Mutational analysis of an antibody Fv against a winged helix protein

The target was a winged helix DNA-binding domain-containing protein from Actinomycetes.

Target sequence: MVEVRGWTSPDAWILASITTSRRGSTLSRVIGTADAFNHGIPSRDQLASSFGALIDAGLVDVTDGRFRLTRNGKRIRKTWRGGAFEWGQVLPRLEPIPRSSREYPLTSEEWQRAYDEYYPPERRSR

Starting Fv: VH: QVQLVQSGAEVKKPGSSVKVSCKASGGTFGIYAYGWVRQAPGQGLEWMGVIVPLFDLIDYPQRFQGRVTITADESTATAYMELRSLRSDDTAVYYCARLKVGSEYYNDDNYWGQGTLVTVSS VL: DIQMTQSPSSLSASVGDRVTITCRASDMINEYINWYQHKPGEAPKLLIYSANKLTTGVPSRFSGSGSGTDFTLTINNLQPEDFATYYCQQFKTMSPSFGGGTKVEIK

Computed backbone of the complex, before any changes:
Amino acid sequence: MVEVRGWTSPDAWILASITTSRRGSTLSRVIGTADAFNHGIPSRDQLASSFGALIDAGLVDVTDGRFRLTRNGKRIRKTWRGGAFEWGQVLPRLEPIPRSSREYPLTSEEWQRAYDEYYPPERRSR
Amino acid sequence: QVQLVQSGAEVKKPGSSVKVSCKASGGTFGIYAYGWVRQAPGQGLEWMGVIVPLFDLIDYPQRFQGRVTITADESTATAYMELRSLRSDDTAVYYCARLKVGSEYYNDDNYWGQGTLVTVSS
Amino acid sequence: DIQMTQSPSSLSASVGDRVTITCRASDMINEYINWYQHKPGEAPKLLIYSANKLTTGVPSRFSGSGSGTDFTLTINNLQPEDFATYYCQQFKTMSPSFGGGTKVEIK
């Protein structure tokens, strides 16, 4: 019997890192926003797991290399504009929704290109 | 070398609004966070909100929700803070600051504007 | 919102003294805290970032310590230019908050 895992704090973190704008977020912008929110770079494995489950749940769409929140995704991510919104507040809203184990097809090369776009040499002011 | 130059002092009446500008020079504009902080006479430092232009990220504390709008114009490398429905207790010096975001902290890349005095009086 | 409780609110000290200022966060903030010095008529100046890292150009008599929720700024061998108000600031969240400040006055 395969154990079905529920939603996790990293899933909430990834959902919150997708813009509510109609333009959607490139992978690079998802990585950068996640880093801004939680002081850390999401791994390829985490992104593949979270995106897969979020897409299956009908919360995220991907077209033309951009991740967009669906109407239901915006409702779950629901943020006031400004204030003390913390991405962890998304997790309770995910919990009633079944979570799949589907992985989004994300290669290490795709992840690396997005990371390098977020953190190019000119931004590495060491 | 980074410089943040803010617009000049303003005197405003209660109920009006003020828009303070913060022009950045000496670097790539959109990759940093631009925060706004104020200090009223005899009070401590108070965070007002932030914009990260590259990420389309804007956030405000609850006490300013609905009264403050923070924007940026990448073509002029300028951030703006607008405070509406001014009250006398909004009299303060308003600062902009350029801040690093994320996990790349290893240095004091933290720059402040000179401050803008806004006086609200009838 | 993460509350930053700073103490004391003021202190009096003499040149040469060691002074200690504390901040407590209402939630875990790990090392994501800054310390600022603020003098009237000037912008705040970053002294310590990420709990214990000294900003370039800041004298080594300033030091920071702590992790998690309890943090300390220490000034050794207090100098005349150190009389100012000091603030901690958490930056764990995108809504950074300041402590109430500590005014360091000449005795």
């Amino acid at each position: 019997m395969v154990e079905v895992r529920g939603w996790t704090s990293p899933d909430a973190w990834i959902l919150a890192s997708i813009t509510t704008s109609r333009r959607g977020s490139t992978l690079s912008r998802v990585i950068g926003t996640a880093d801004a929110f939680n002081h850390g770079i999401p791994s390829r494995d985490q992104l593949a797991s979270s995106f897969g489950a979020l897409i299956d749940a009908g919360l995220v769409d991907v077209t033309d290399g951009r991740f967009r929140l669906t109407r239901n995704g915006k409702r779950i991510r629901k943020t006031w504009r400004g204030g003390a919104f913390e991405w962890g507040q998304v997790l309770p809203r995910l919990e009633p929704i079944p979570r799949s184990s589907r992985e989004y097809p994300l290669t290490s090369e795709e992840w690396q290109r997005a990371y390098d776009e977020y953190y190019p040499p000119e931004r590495r002011s060491r | 070398q980074v410089q943040l130059v803010q617009s000049g002092a303003e005197v405003k009446k209660p109920g009006s609004s003020v828009k303070v500008s913060c022009k950045a020079s000496g670097g790539t504009f959109g990759i940093y966070a631009y925060g706004w902080v104020r200090q009223a006479p005899g009070q401590g430092l108070e965070w007002m909100g932030v914009i990260v232009p590259l990420f389309d990220l804007i956030d405000y504390p609850q006490r300013f929700q609905g009264r403050v709008t923070i924007t940026a114009d990448e073509s002029t490398a300028t951030a703006y803070m607008e405070l509406r429905s001014l009250r006398s207790d909004d009299t303060a010096v308003y600062y902009c600051a350029r801040l690093k975001v994320g996990s790349e902290y290893y240095n004091d890349d933290n720059y402040w504007g000179q401050g803008t005095l806004v006086t609200v009086s009838s | 919102d993460i509350q930053m409780t700073q103490s004391p609110s003021s202190l009096s000290a003499s040149v040469g003294d060691r002074v200690t200022i504390t901040c407590r966060a209402s939630d875990m903030i790990n090392e994501y805290i800054n310390w600022y010095q603020h003098k009237p008529g000037e912008a705040p100046k970053l002294l310590i970032y990420s709990a214990n890292k000294l900003t370039t150009g800041v004298p080594s008599r300033f030091s920071g310590s702590g992790s998690g929720t309890d943090f300390t700024l220490t000034i050794n061998n207090l100098q005349p230019e150190d009389f100012a108000t000091y603030y901690c600031q958490q930056f764990k969240t995108m809504s950074p908050s300041f402590g109430g400040g500590t005014k360091v006055e000449i005795k």

All structures and effects on binding described here were derived from models, and none has been checked by experiment. Residues are numbered sequentially along each chain, with H: and L: marking the antibody's heavy and light chains; unprefixed residues belong to the target.

The first step combined H:I31Y, H:L57D and L:K92L and was predicted to destabilize the complex severely. In the starting design, H:I31 grazed R123, H:L57 rested on F37, and the backbone of L:K92 hydrogen-bonded to the target histidine H39. The variant could not be placed reliably. A carboxylate beside the F37 ring may have been costly, but no mutation was isolated.

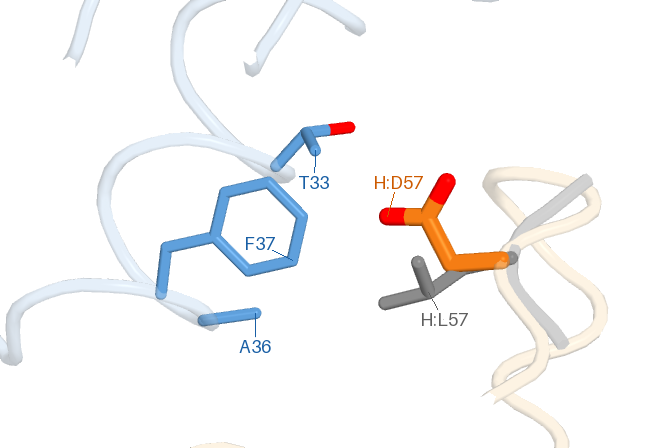
H:L57D near T33, A36 and F37, with the variant laid onto the earlier pose (old side chain gray, new one orange, target residues blue). Throughout, dashed lines are the polar contacts of just the one model drawn; the text follows the consensus of the predictions, so the two can differ.

Next, H:L57I, H:K100R and L:Y32K were together computed to be highly unfavorable. Again the binding mode was uncertain. H:K100 had made no stable contact, whereas L:Y32 had lain against H39, an aromatic pairing that lysine could not reproduce.

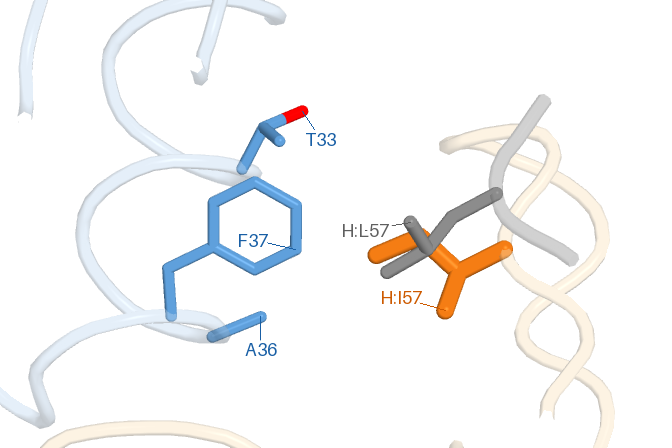
H:L57I with T33, A36 and F37.

H:L57I alone was predicted to boost binding and became the incumbent. Isoleucine kept leucine's contact with F37 and added T33, suggesting that its branching better fitted this patch of target helix. The preceding loss therefore probably involved H:K100R, L:Y32K or both.

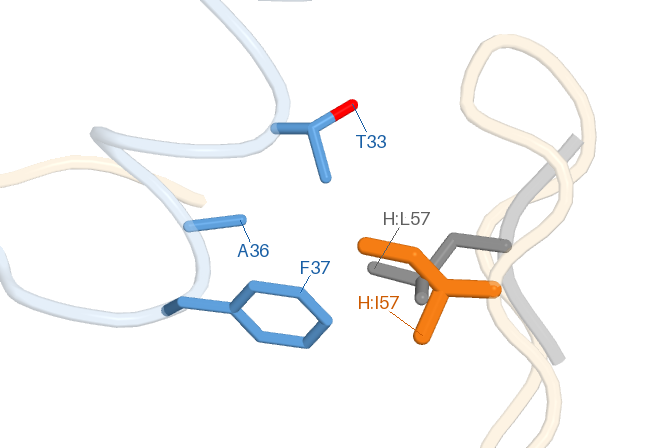
H:L57I beside T33, A36 and F37.

The combination of H:F55Q, H:G102T and H:Y106D was far inferior by the score. The H:F55 ring had covered R29, G32, T33 and Y118; glutamine touched G32 and hydrogen-bonded to T33 but left the others. Threonine at H:102 only brushed D35 and Y119, and H:D106 gave up the tyrosine's contact with R126. Losing the broad aromatic surface in CDR-H2 was one plausible cause.

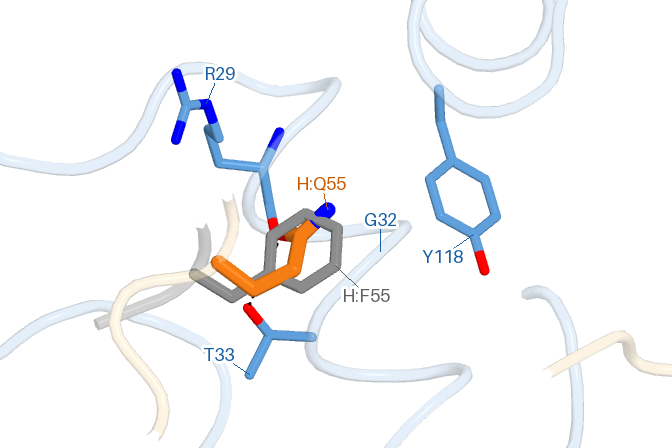
H:F55Q with R29, G32, T33 and Y118.

Introducing H:I57V, H:Y106D and L:F91Y was predicted to diminish binding. The shorter valine retained F37 but no longer reached T33, and H:106 again lost R126. L:Y91 met H39 just as phenylalanine had, through packing and a backbone hydrogen bond. New contacts from H:T28 to R123 and from H:E104 to D35 and I41 apparently did not compensate.

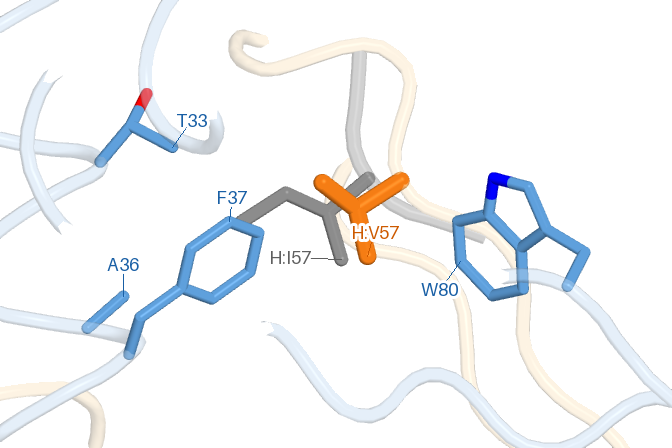
H:I57V with T33, A36, F37 and W80.

A step comprising H:L54F, H:K100Y and H:Y106H was computed to be unfavorable. H:Y100 gained a hydrogen bond to Y118, while H:H106 extended beyond R126 to touch R124 and hydrogen-bond to Y119 and the R123 backbone. H:F54 stayed against R29 but lost the backbone hydrogen bond to it. These largely richer contacts did not explain the result.

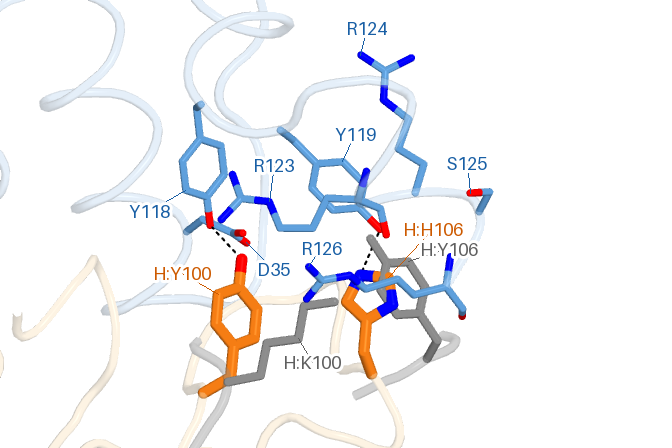
H:Y106H and H:K100Y near D35, Y118, Y119 and R123 to R126.

The single mutation H:L54I left predicted binding essentially unchanged, and the incumbent was retained. Isoleucine also lay against R29 without the backbone hydrogen bond, which suggested that this bond mattered little.

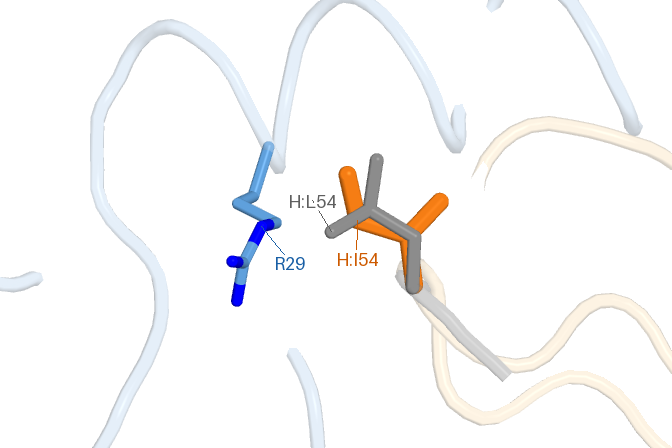
H:L54I beside R29.

H:G102K, likewise made alone, was predicted to destabilize the complex greatly. The CDR-H3 glycine had sat close to D35, A36, H39 and Y118, and with lysine no dependable pose emerged. Although D35 offered an opposite charge, the site probably lacked room for a side chain or required a backbone conformation best suited to glycine.

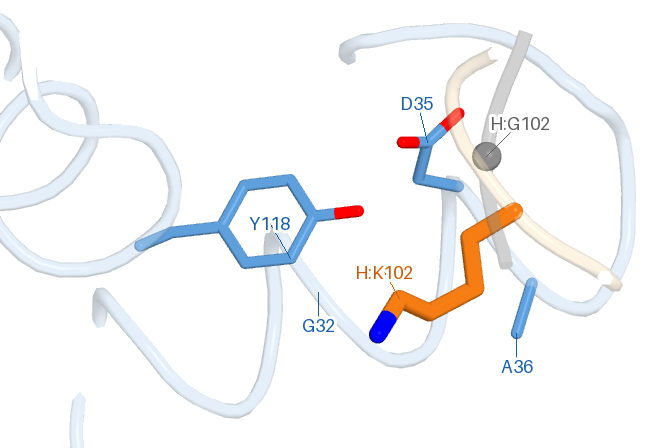
H:G102K with G32, D35, A36 and Y118.

Changing CDR-H2 through H:L54Y, H:F55M and H:I57T gave a design inferior by the score. The pose shifted: H:Y54 kept R29 and formed a backbone hydrogen bond to T19, H:M55 traded R29, G32 and Y118 for I18, T19 and F37, and H:T57 left T33 and F37 for W80. H:D56 gained bonds to T20 and R77, while H:I31 lost R123. The loop seemed better suited to its former seat on the helix.

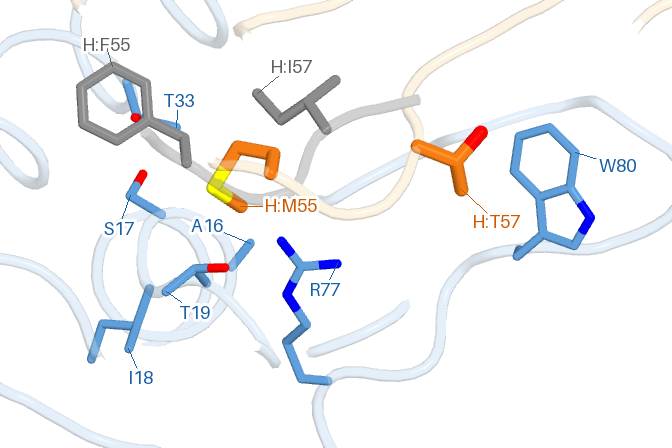
H:F55M and H:I57T near I18, T19, T33, R77 and W80, with the old binder laid onto the new pose.

Together, H:I57L, H:G102R and H:Y111E were predicted to diminish binding sharply. Leucine lost T33, and H:111 made no lasting contact in either form. H:R102 touched I41 and formed a salt bridge with D35, but the hydrogen bonds from H:S103 to D35 and from H:D59 to the F85 backbone disappeared. Like the threonine and lysine variants, this result was consistent with a need for glycine at H:102.

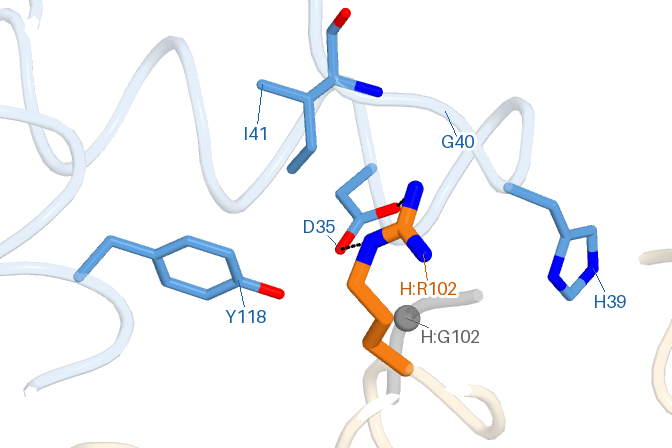
H:G102R with D35, H39, G40, I41 and Y118.

The step joining H:L54I, H:F55Y and L:M94I was computed to be favorable, and all three mutations passed into the incumbent. H:I54 lay on R29 without the backbone bond, H:Y55 covered the same residues as phenylalanine, and L:I94 took over methionine's place on A36 and F37. Since H:L54I alone had been neutral, the gain probably involved one or both of the others. No new partners at these positions accounted for it, though isoleucine is less flexible than methionine and may have cost less to immobilize.

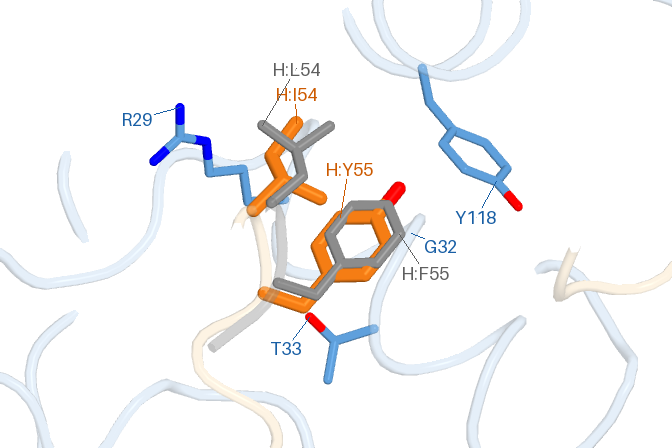
H:F55Y and H:L54I with R29, G32, T33 and Y118.

On its own, H:Y106D was computed to be about neutral and was not adopted. The tyrosine's contacts with S125 and R126 vanished, and L:D1 came near the like-charged E86. Packing against the target's C-terminal tail thus appeared dispensable.

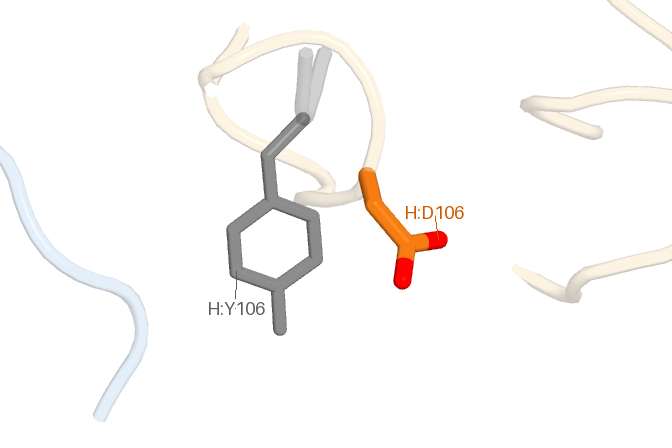
H:Y106D, with the old binder laid onto the new pose and no target residue near enough to draw.

Combining H:I31Q, H:D59P and L:Y32M was predicted to be strongly destabilizing. The model gave no trustworthy arrangement. Previously, H:I31 had touched R123, L:Y32 had touched H39, and H:D59 had lain along A84 and F85 while hydrogen-bonding to the F85 backbone. Proline has neither a polar side chain nor a backbone NH to sustain such a bond, but any of the mutations could have been responsible.

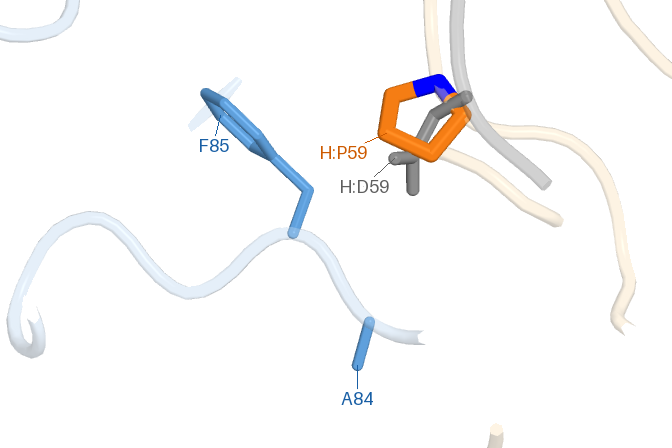
H:D59P beside A84 and F85.

H:E104R, H:N110V and L:K92L yielded a design superior by the score, which replaced the incumbent. H:R104 kept glutamate's packing on Y119 and added a hydrogen bond to Y115. H:110 still made no regular contact, and L:L92 preserved the bond to H39, which needed only its backbone. As the pose shifted, H:Y105 engaged Y118, H:Y106 hydrogen-bonded to H39, and L:I94 lost F37. Arginine may have suited this tyrosine-rich helix and avoided repulsion from nearby D35, although it was not tested separately.

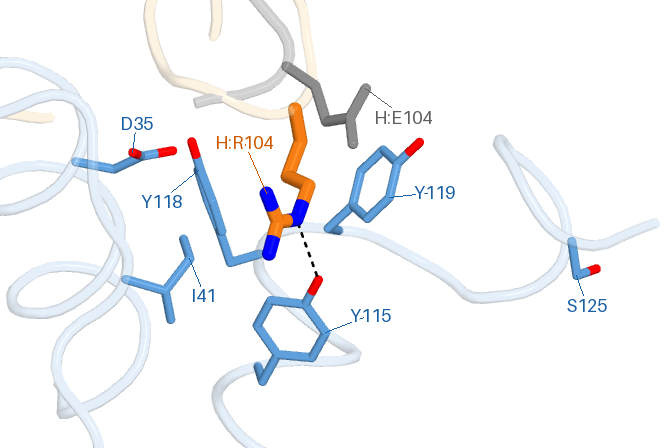
H:E104R with D35, I41, Y115, Y118 and Y119.

The set H:Y106D, L:S95V and L:P96R was predicted to stabilize the complex and was carried forward. H:D106 abandoned the tyrosine's interactions with H39, and L:R96, like proline, had no consistent target partner. Unlike serine, L:V95 reached A84, while H:D59 gained packing on F85 and the framework residue H:Q62 on G82 and G83. Closer coverage of this target loop was a plausible source of the gain, which could not be assigned to one mutation.

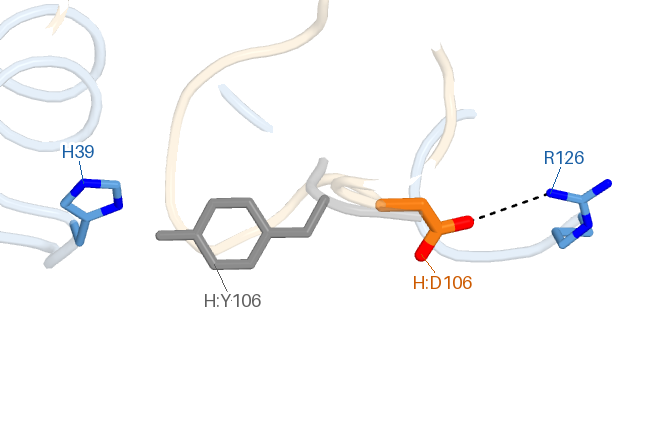
H:Y106D with H39 and R126.

This last incumbent was the best design overall, far superior to the start by the score and with a confidently modeled interface. It carried H:L54I, H:F55Y, H:L57I, H:E104R, H:Y106D, H:N110V, L:K92L, L:M94I, L:S95V and L:P96R.

Final Fv: VH: QVQLVQSGAEVKKPGSSVKVSCKASGGTFGIYAYGWVRQAPGQGLEWMGVIVPIYDIIDYPQRFQGRVTITADESTATAYMELRSLRSDDTAVYYCARLKVGSRYDNDDVYWGQGTLVTVSS VL: DIQMTQSPSSLSASVGDRVTITCRASDMINEYINWYQHKPGEAPKLLIYSANKLTTGVPSRFSGSGSGTDFTLTINNLQPEDFATYYCQQFLTIVRSFGGGTKVEIK

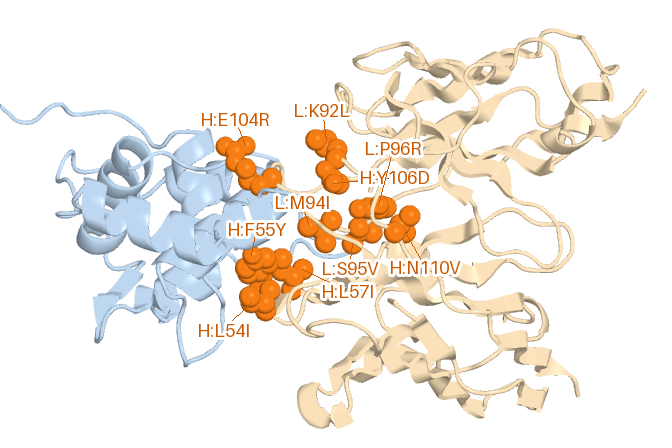
The final complex, with the target in pale blue, the binder in pale orange and side chains differing from the start as orange spheres.

Overall, the predictions favored nonpolar coverage of the target helix from R29 to F37: an aliphatic residue at H:54, an aromatic ring at H:55, and isoleucine at H:57 and L:94, with H:V101 on A36. Of these, only isoleucine at H:57 showed a benefit in isolation. In CDR-H3, they favored glycine at H:102, serine at H:103 bonding to D35, and, less certainly, arginine at H:104 and tyrosine at H:105 against Y115, Y118 and Y119. H39 was held by the rings of L:Y32 and L:F91 and the backbones of L:91 and L:92. The G82 to F85 loop was matched by the polar H:D59, H:Q62 and H:Q65, which bonded to its backbone, and by the small hydrophobic L:V95.

The clearest thing to avoid was a large side chain at H:102, even one complementary in charge to D35. Combined steps also argued, more tentatively, against nonaromatic residues at H:55 or L:32, short or polar residues at H:57, and proline at H:59, while contacts with the target's C-terminal tail offered little predicted benefit.